Mutations in a nanobody against a DUF2116 family Zn-ribbon protein

Target, a DUF2116 family Zn-ribbon domain-containing protein from Bacteroidota: MKEPIGYCLQCEGPIYVGRSIKKFCNPECKDKYNNAIKIKEQQEINKVDTALRRNRRALKKLYNPKKSDLLFTREELIKAGYEFGFHTHFVITRANRHELTFCYDYGYREVVKDKYQLYPSFSKVQLKDGRIYEIT

Starting nanobody, numbered sequentially along the chain: QVQLQESGGGLVQAGGSLRLSCAASGSIEGMFMLGWYRQAPGKLRELVAAIVRKDDLYYADSVKGRFTISRDNAKNTVYLQMNSLKAEDTAVYYCNAEELRGTDSIDYWGQGTQVTVSS

Predicted starting complex, target first:
């Protein structure tokens, strides 16, 4: 009775023919296995992407260009749909060296504890030493 | 352009009081933030008290109930009343004002005044 050389990674069925490194009994099993890996990887990426897009939408909704001095509490940001822990980058202001937290084209800083001021994107920025600086 | 000058620092015994003043060379009424910071030797500068926008007050937890920030717009002066002083309050105290310019801002800083609390 012939012993299998291995087992299919997808269906777990025995493999009797081929090189000892053969991982799948047929191309359909190989395709199913690889597609499942791609779907799982995309799901992890989508979790972060969804949070980032939701965060940008929340900041955009609250931002008022005619009242740039408005302050929001952490609770008000959360109520608007903001999920802390998800941002794309930081921007350092030229004049005061304030560090702003951005989700794409909207950001904020904590002016004092539990009071956040919102910002739109700056039109001129520079990447230097892995950090983003406002140029003017 | 606004210049800030602190006064009122000095040596005081623990449990005592001091009132710091910060005189501005121009109007403080339109400032986005007026604040007092302090820096002890070997430590980072920390925000102690602030008036944000018109009347939102902030105090660091370490000074709540003991310190009071206030202002007199007519005199362009910001005050810090410090009561029940502790040795841990020993630091250089700096006045700060932040003026908004659209989406940007300008910070003004004083030179600082020393507060020393003896046990």
């Amino acid at each position: 009775m012939k012993e299998p050389i291995g087992y299919c990674l997808q269906c777990e069925g025995p493999i009797y023919v081929g090189r000892s490194i053969k991982k799948f009994c047929n191309p359909e099993c190989k395709d199913k296995y690889n597609n499942a890996i791609k779907i799982k990887e995309q799901q992890e990426i989508n979790k972060v992407d969804t949070a980032l897009r939701r965060n940008r939408r929340a900041l955009k909704k609250l931002y008022n260009p005619k009242k740039s001095d408005l302050l929001f509490t952490r609770e008000e940001l959360i109520k608007a749909g903001y999920e802390f822990g998800f941002h794309t980058h930081f921007v350092i202001t030229r004049a005061n060296r304030h560090e702003l937290t951005f989700c794409y084209d909207y950001g904020y800083r904590e002016v004092v504890k539990d009071k956040y001021q919102l910002y739109p994107s700056f039109s001129k920025v520079q990447l230097k030493d892995g950090r983003i600086y406002e140029i003017t | 352009q606004v210049q800030l000058q602190e006064s009122g620092g000095g040596l005081v015994q623990a449990g005592g009081s001091l009132r710091l003043s910060c005189a501005a060379s121009g109007s403080i009424e339109g400032m986005f933030m007026l604040g007092w910071y302090r820096q002890a030797p070997g430590k980072l500068r920390e925000l102690v008290a602030a008036i944000v926008r018109k009347d939102d007050l902030y105090y660091a937890d370490s000074v709540k109930g003991r310190f009071t920030i206030s202002r007199d717009n007519a005199k362009n002066t910001v005050y810090l009343q410090m009561n029940s002083l502790k040795a841990e309050d020993t630091a250089v105290y700096y006045c700060n004002a932040e003026e908004l310019r659209g989406t940007d801002s300008i910070d003004y800083w004083g030179q600082g005044t020393q507060v020393t609390v003896s046990s």

All structures and binding effects described here were computed, not measured in the laboratory.

1. After Arg53Phe/Tyr58Glu/Ile106Val, the nanobody was predicted to hold the target far more loosely than the starting design, which remained the lead. In CDR2, Arg53 had formed a salt bridge with target Asp69 and lain against Leu70 and Leu71. The pose now changed, putting Phe53 among target Tyr63, Ser68, Tyr119, Pro120 and Phe122. Glu58 lost the tyrosine's contacts with target Val112 and Lys113, and Val106 in CDR3 made no lasting contact.

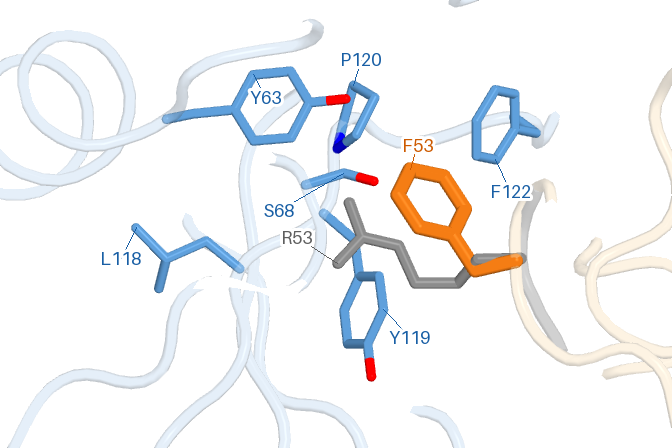
Arg53Phe, with the old binder laid onto the new pose, showing the old side chain in gray, the new in orange and target residues including Tyr63, Tyr119 and Phe122 in blue. Each close-up shows one of several predicted models, with close polar atoms joined by dashes; the description keeps to bonds found in a majority of the models.

2. In the presence of Arg53Asp, predicted binding appeared greatly diminished, and the mutation was dropped. The variant could not be placed reliably on the target. A carboxylate would probably repel target Asp69, the arginine's former partner.

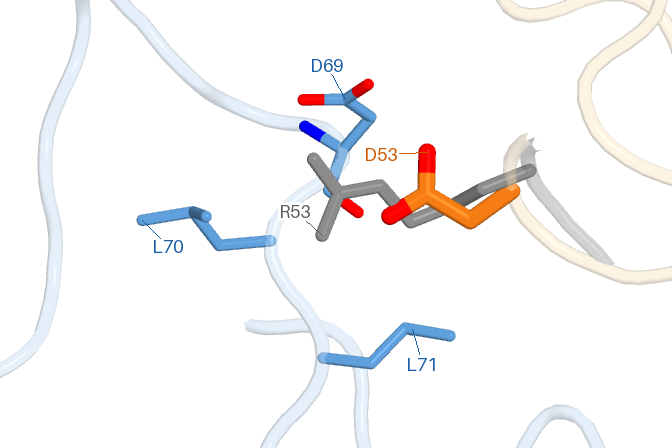
Arg53Asp laid onto the earlier pose, beside target Asp69, Leu70 and Leu71.

3. Following Leu100Met in CDR3, computed binding was essentially unaltered, so leucine stayed. Leu100 had rested against target Asp69, whereas methionine only grazed Ser68 and Gln117, suggesting that little depended on this contact.

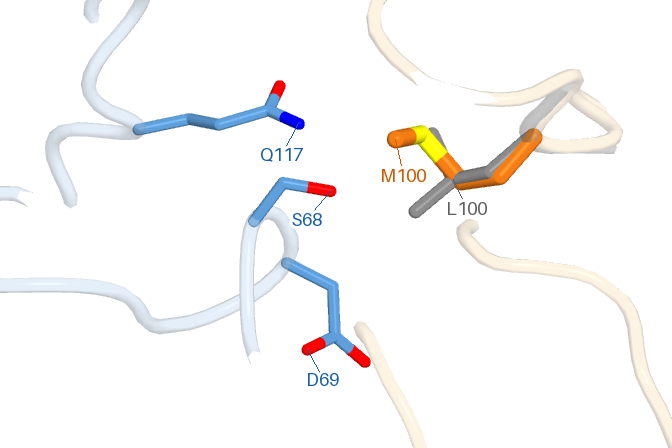
Leu100Met with target Ser68, Asp69 and Gln117.

4. After Phe32Asn/Thr103Leu/Ser105His, the modelled grip was much looser than the current lead's, and the design, which had no dependable pose, was set aside. Phe32 in CDR1 had covered target Asp69, Leu71, Val111 and Gln117. In CDR3, Thr103 had touched target Pro120, and Ser105 had hydrogen-bonded to target Asn96 through both backbone and side chain. Losing the aromatic ring or the serine hydroxyl could each have been costly.

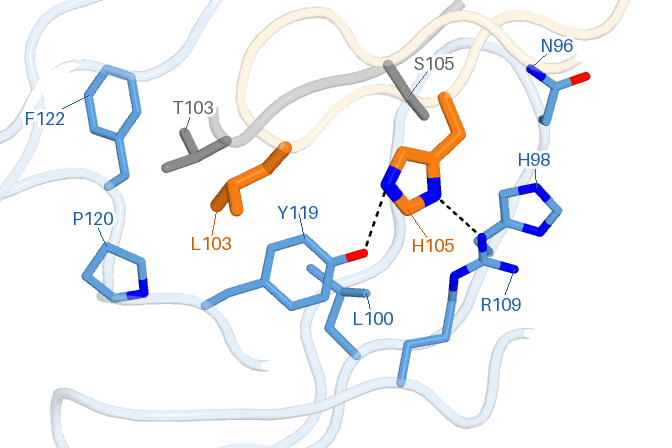
Ser105His and Thr103Leu with target residues including Asn96, His98, Pro120 and Phe122.

5. With Met33Lys in CDR1, predicted binding appeared enhanced, and this design became the current lead. Methionine had contacted target Val112, while lysine lay against Val111, presumably using its aliphatic stem. Nanobody Asp107 also switched from a backbone to a side-chain hydrogen bond with target Asn96. These small shifts did not clearly explain the gain.

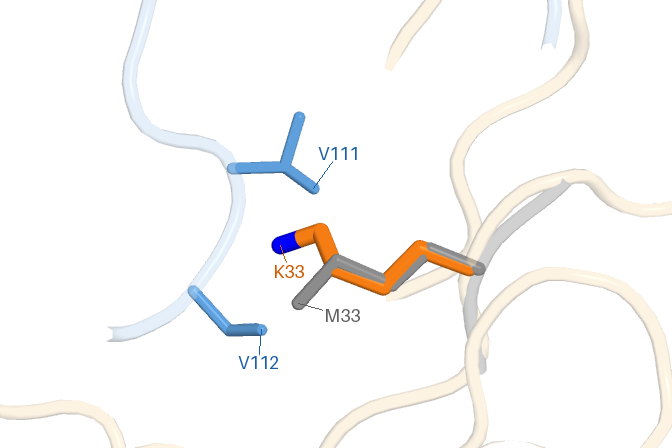
Met33Lys with target Val111 and Val112.

6. Following Tyr58Lys/Asp104Ala/Ser105Asp, computed binding was sharply reduced, and the lead stood. No reliable pose emerged. Removing Asp104 from beside target Glu134 should have eased repulsion, but any benefit was apparently outweighed. Lys58 may have been repelled by target Lys113, and Asp105 may have upset the serine's hydrogen bonds to target Asn96.

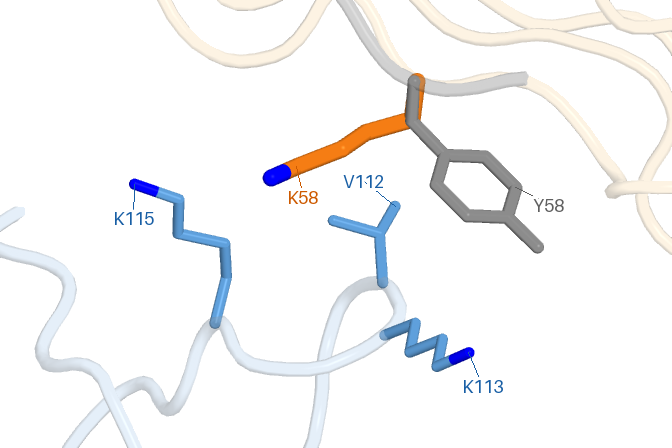
Tyr58Lys laid onto the earlier pose, beside target Val112, Lys113 and Lys115.

7. After Arg53Lys/Leu100Met/Thr103Ile, the nanobody was predicted to hold on more tightly than the current lead, and all three mutations were carried forward. Ile103 kept threonine's contact with target Pro120 and added Phe122 and Val125, plausibly a better match for this nonpolar patch. Met100 lay against target Ser68 and Asp69, and the backbone of nanobody Gly102 gained a hydrogen bond to that serine. Lys53 still touched target Leu71 and bonded to the Asp69 backbone, but lacked arginine's salt bridge, while nanobody Val52 lost contact with Leu71. No single mutation could be credited.

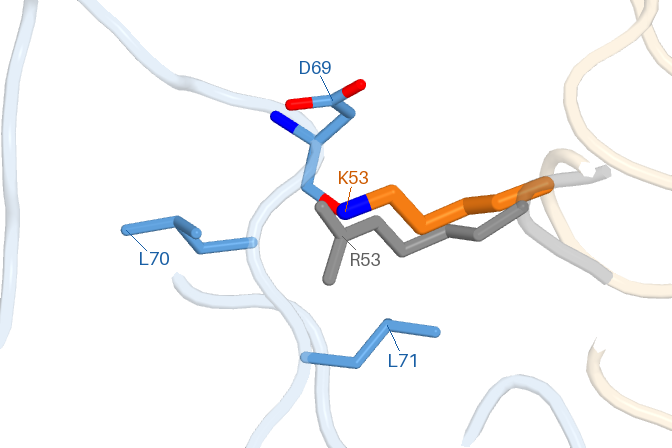
Arg53Lys with target Asp69, Leu70 and Leu71.

8. In the presence of Tyr58Gln/Glu98Ser/Ile103Phe, modelled binding appeared far weaker, and the design was discarded without a trustworthy pose. It removed both the ring that lay on target Val112 and Lys113 and the CDR3 salt bridge from Glu98 to target Arg109. Phenylalanine may also have been too bulky for the isoleucine's site.

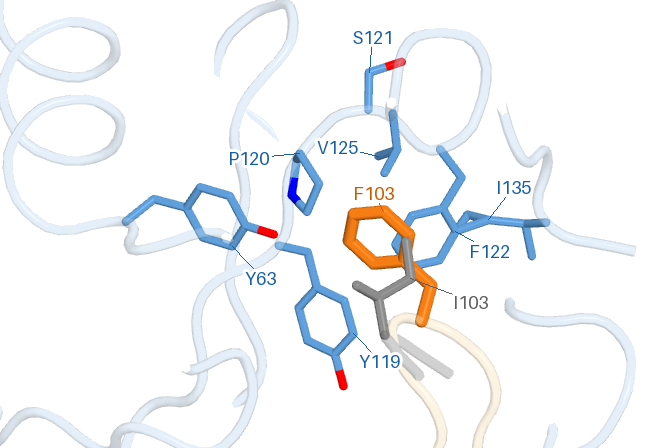
Ile103Phe laid onto the earlier pose, with target residues including Pro120, Phe122 and Val125.

9. Following Lys33Met/Lys53Arg/Glu99Arg, predicted binding was reduced, so both lysines stayed. Met33 returned from target Val111 to Val112, and Arg53 recovered its salt bridge with target Asp69. Position 99 in CDR3 made no persistent contact with either side chain. Undoing Met33Lys may have contributed, but the contacts alone did not account for the decline.

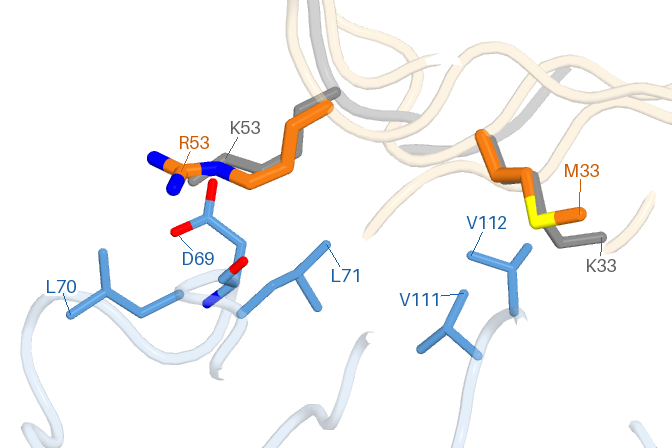
Lys53Arg and Lys33Met with target Asp69, Leu70, Leu71, Val111 and Val112.

10. After Val52Leu/Asp104Leu/Ile106Val, the computed hold was tighter, and this design became the current lead. Asp104 had no stable partner in the previous lead, whereas Leu104 settled against target Tyr119, Phe122 and Glu134. The longer Leu52 in CDR2 reached target Leu71 as well as Val112, and Val106, like isoleucine, only brushed the surface near target Asn96. Framework Asp61 regained a salt bridge to target Lys113, while Lys53 lost its hydrogen bond and its Leu71 contact. Added hydrophobic burial seemed the likeliest benefit, though the mutations were not tested separately.

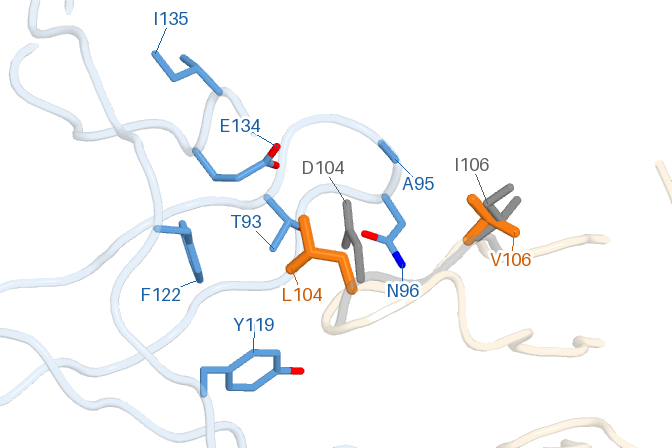
Asp104Leu and Ile106Val with target residues including Ala95, Asn96, Tyr119, Phe122 and Glu134.

11. With Leu52Gly/Tyr58Asp/Asp107Tyr, predicted binding appeared severely diminished, and the lead was kept. The variant had no well-defined placement. It lacked two CDR2 side chains that had covered target Val112, along with the CDR3 carboxylate that had hydrogen-bonded to target Asn96 and His98, so both regions probably suffered.

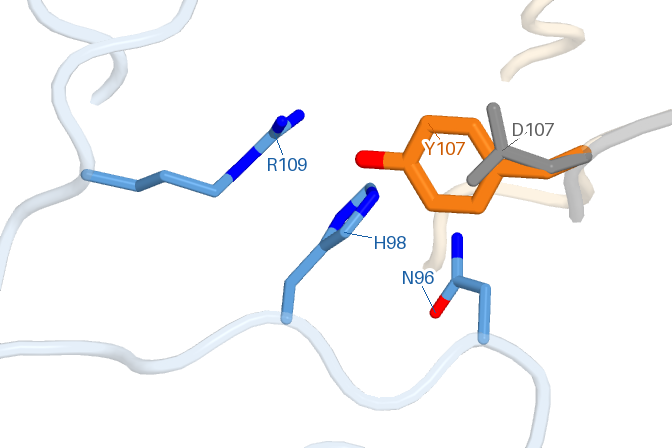
Asp107Tyr laid onto the earlier pose, beside target Asn96, His98 and Arg109.

12. Following Phe32Leu/Lys53Asn/Glu98Gln, modelled binding was greatly reduced, the pose was uncertain, and nothing was retained. In the current lead, Lys53 formed a salt bridge with target Asp69, and Glu98 another with target Arg109. Neutral amides could sustain neither, and leucine would probably cover target Leu71 and Val111 less fully than Phe32 had.

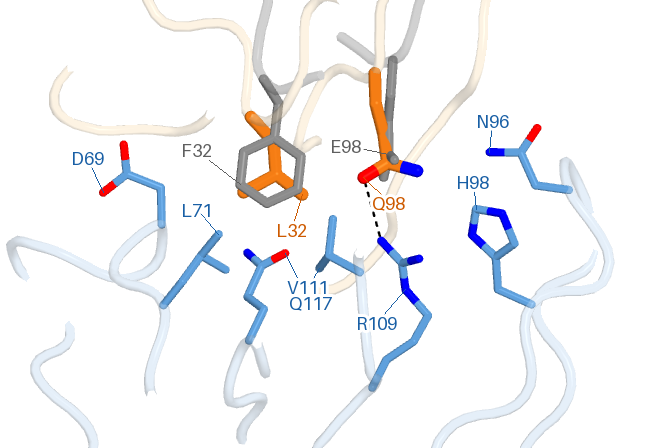
Phe32Leu and Glu98Gln with target residues including Leu71, Arg109, Val111 and Gln117.

13. After Lys53Asn/Tyr58Met/Met100Phe, the nanobody was expected to hold on far more loosely than the current lead, which stayed. Met58 and Phe100 touched the same target residues as their predecessors, but Asn53 traded the salt bridge with target Asp69 for a hydrogen bond to its backbone. Nanobody Gly102 lost its bond to target Ser68, and Leu104 left target Tyr119 and Glu134. The missing charge and a shifted CDR3 may both have mattered.

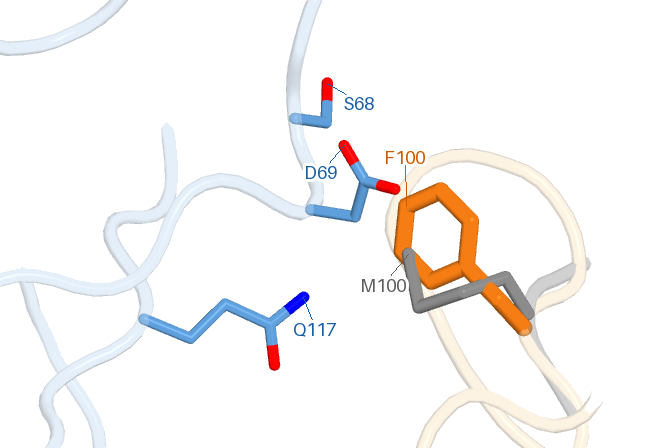
Met100Phe with target Ser68, Asp69 and Gln117.

14. In the presence of Met100Leu, predicted binding appeared essentially unaffected, and methionine remained. Leucine kept the contact with target Asp69 but not Ser68, and nanobody Leu52 slipped off target Leu71. As in design 3, the two side chains seemed interchangeable here.

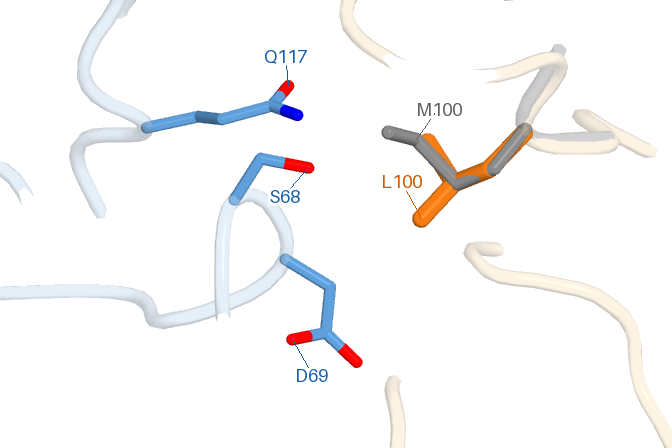
Met100Leu with target Ser68, Asp69 and Gln117.

15. Following Tyr58Arg/Ser105Tyr/Asp107Asn, computed binding fell steeply, leaving the lead unchanged. With no credible pose, the causes could only be inferred. Arg58 would bring positive charge near target Lys113, while the bulky Tyr105 and neutral Asn107 could disturb the hydrogen bonds to target Asn96 and His98.

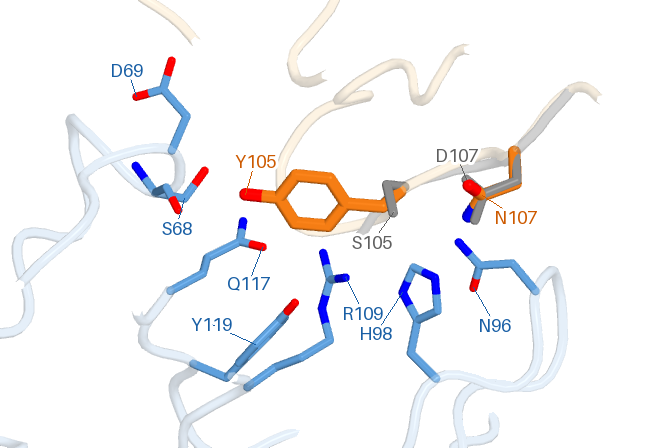
Ser105Tyr and Asp107Asn laid onto the earlier pose, with target residues including Asn96, His98 and Arg109.

Design 10 was the best overall, with a well-defined modelled interface and far better predicted binding than the start. It carried Met33Lys/Val52Leu/Arg53Lys/Leu100Met/Thr103Ile/Asp104Leu/Ile106Val.

Final sequence: QVQLQESGGGLVQAGGSLRLSCAASGSIEGMFKLGWYRQAPGKLRELVAAILKKDDLYYADSVKGRFTISRDNAKNTVYLQMNSLKAEDTAVYYCNAEEMRGILSVDYWGQGTQVTVSS

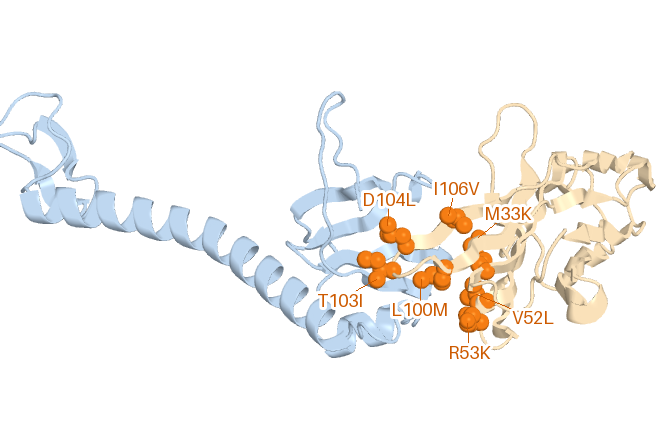
The final complex, with the target in pale blue, the nanobody in pale orange and the side chains that differ from the start as orange spheres.

The predictions favored a binder that covered two largely nonpolar patches. Nanobody Phe32, Leu52, Tyr58 and framework Leu47 lay over the target surface around Leu71, Val111 and Val112, where lysine outperformed methionine at position 33. The aliphatic Ile103 and Leu104, each introduced alongside other mutations, covered target Tyr119, Pro120 and Phe122. Position 100 accepted either leucine or methionine.

Around these patches, the favored designs had complementary polar groups: lysine or arginine at 53 for target Asp69, Glu98 for target Arg109, and Asp56 and Asp61 for target Lys115 and Lys113, respectively. Nanobody Ser105 and Asp107 supplied hydrogen bonds at target Asn96 and His98, and the Gly102 backbone bonded to target Ser68.

The clearest thing to avoid was an acidic residue at 53. Every design that replaced Phe32, Tyr58, Glu98, Ser105 or Asp107 also had far worse predicted binding, so the predictions favored keeping them, although none was mutated alone.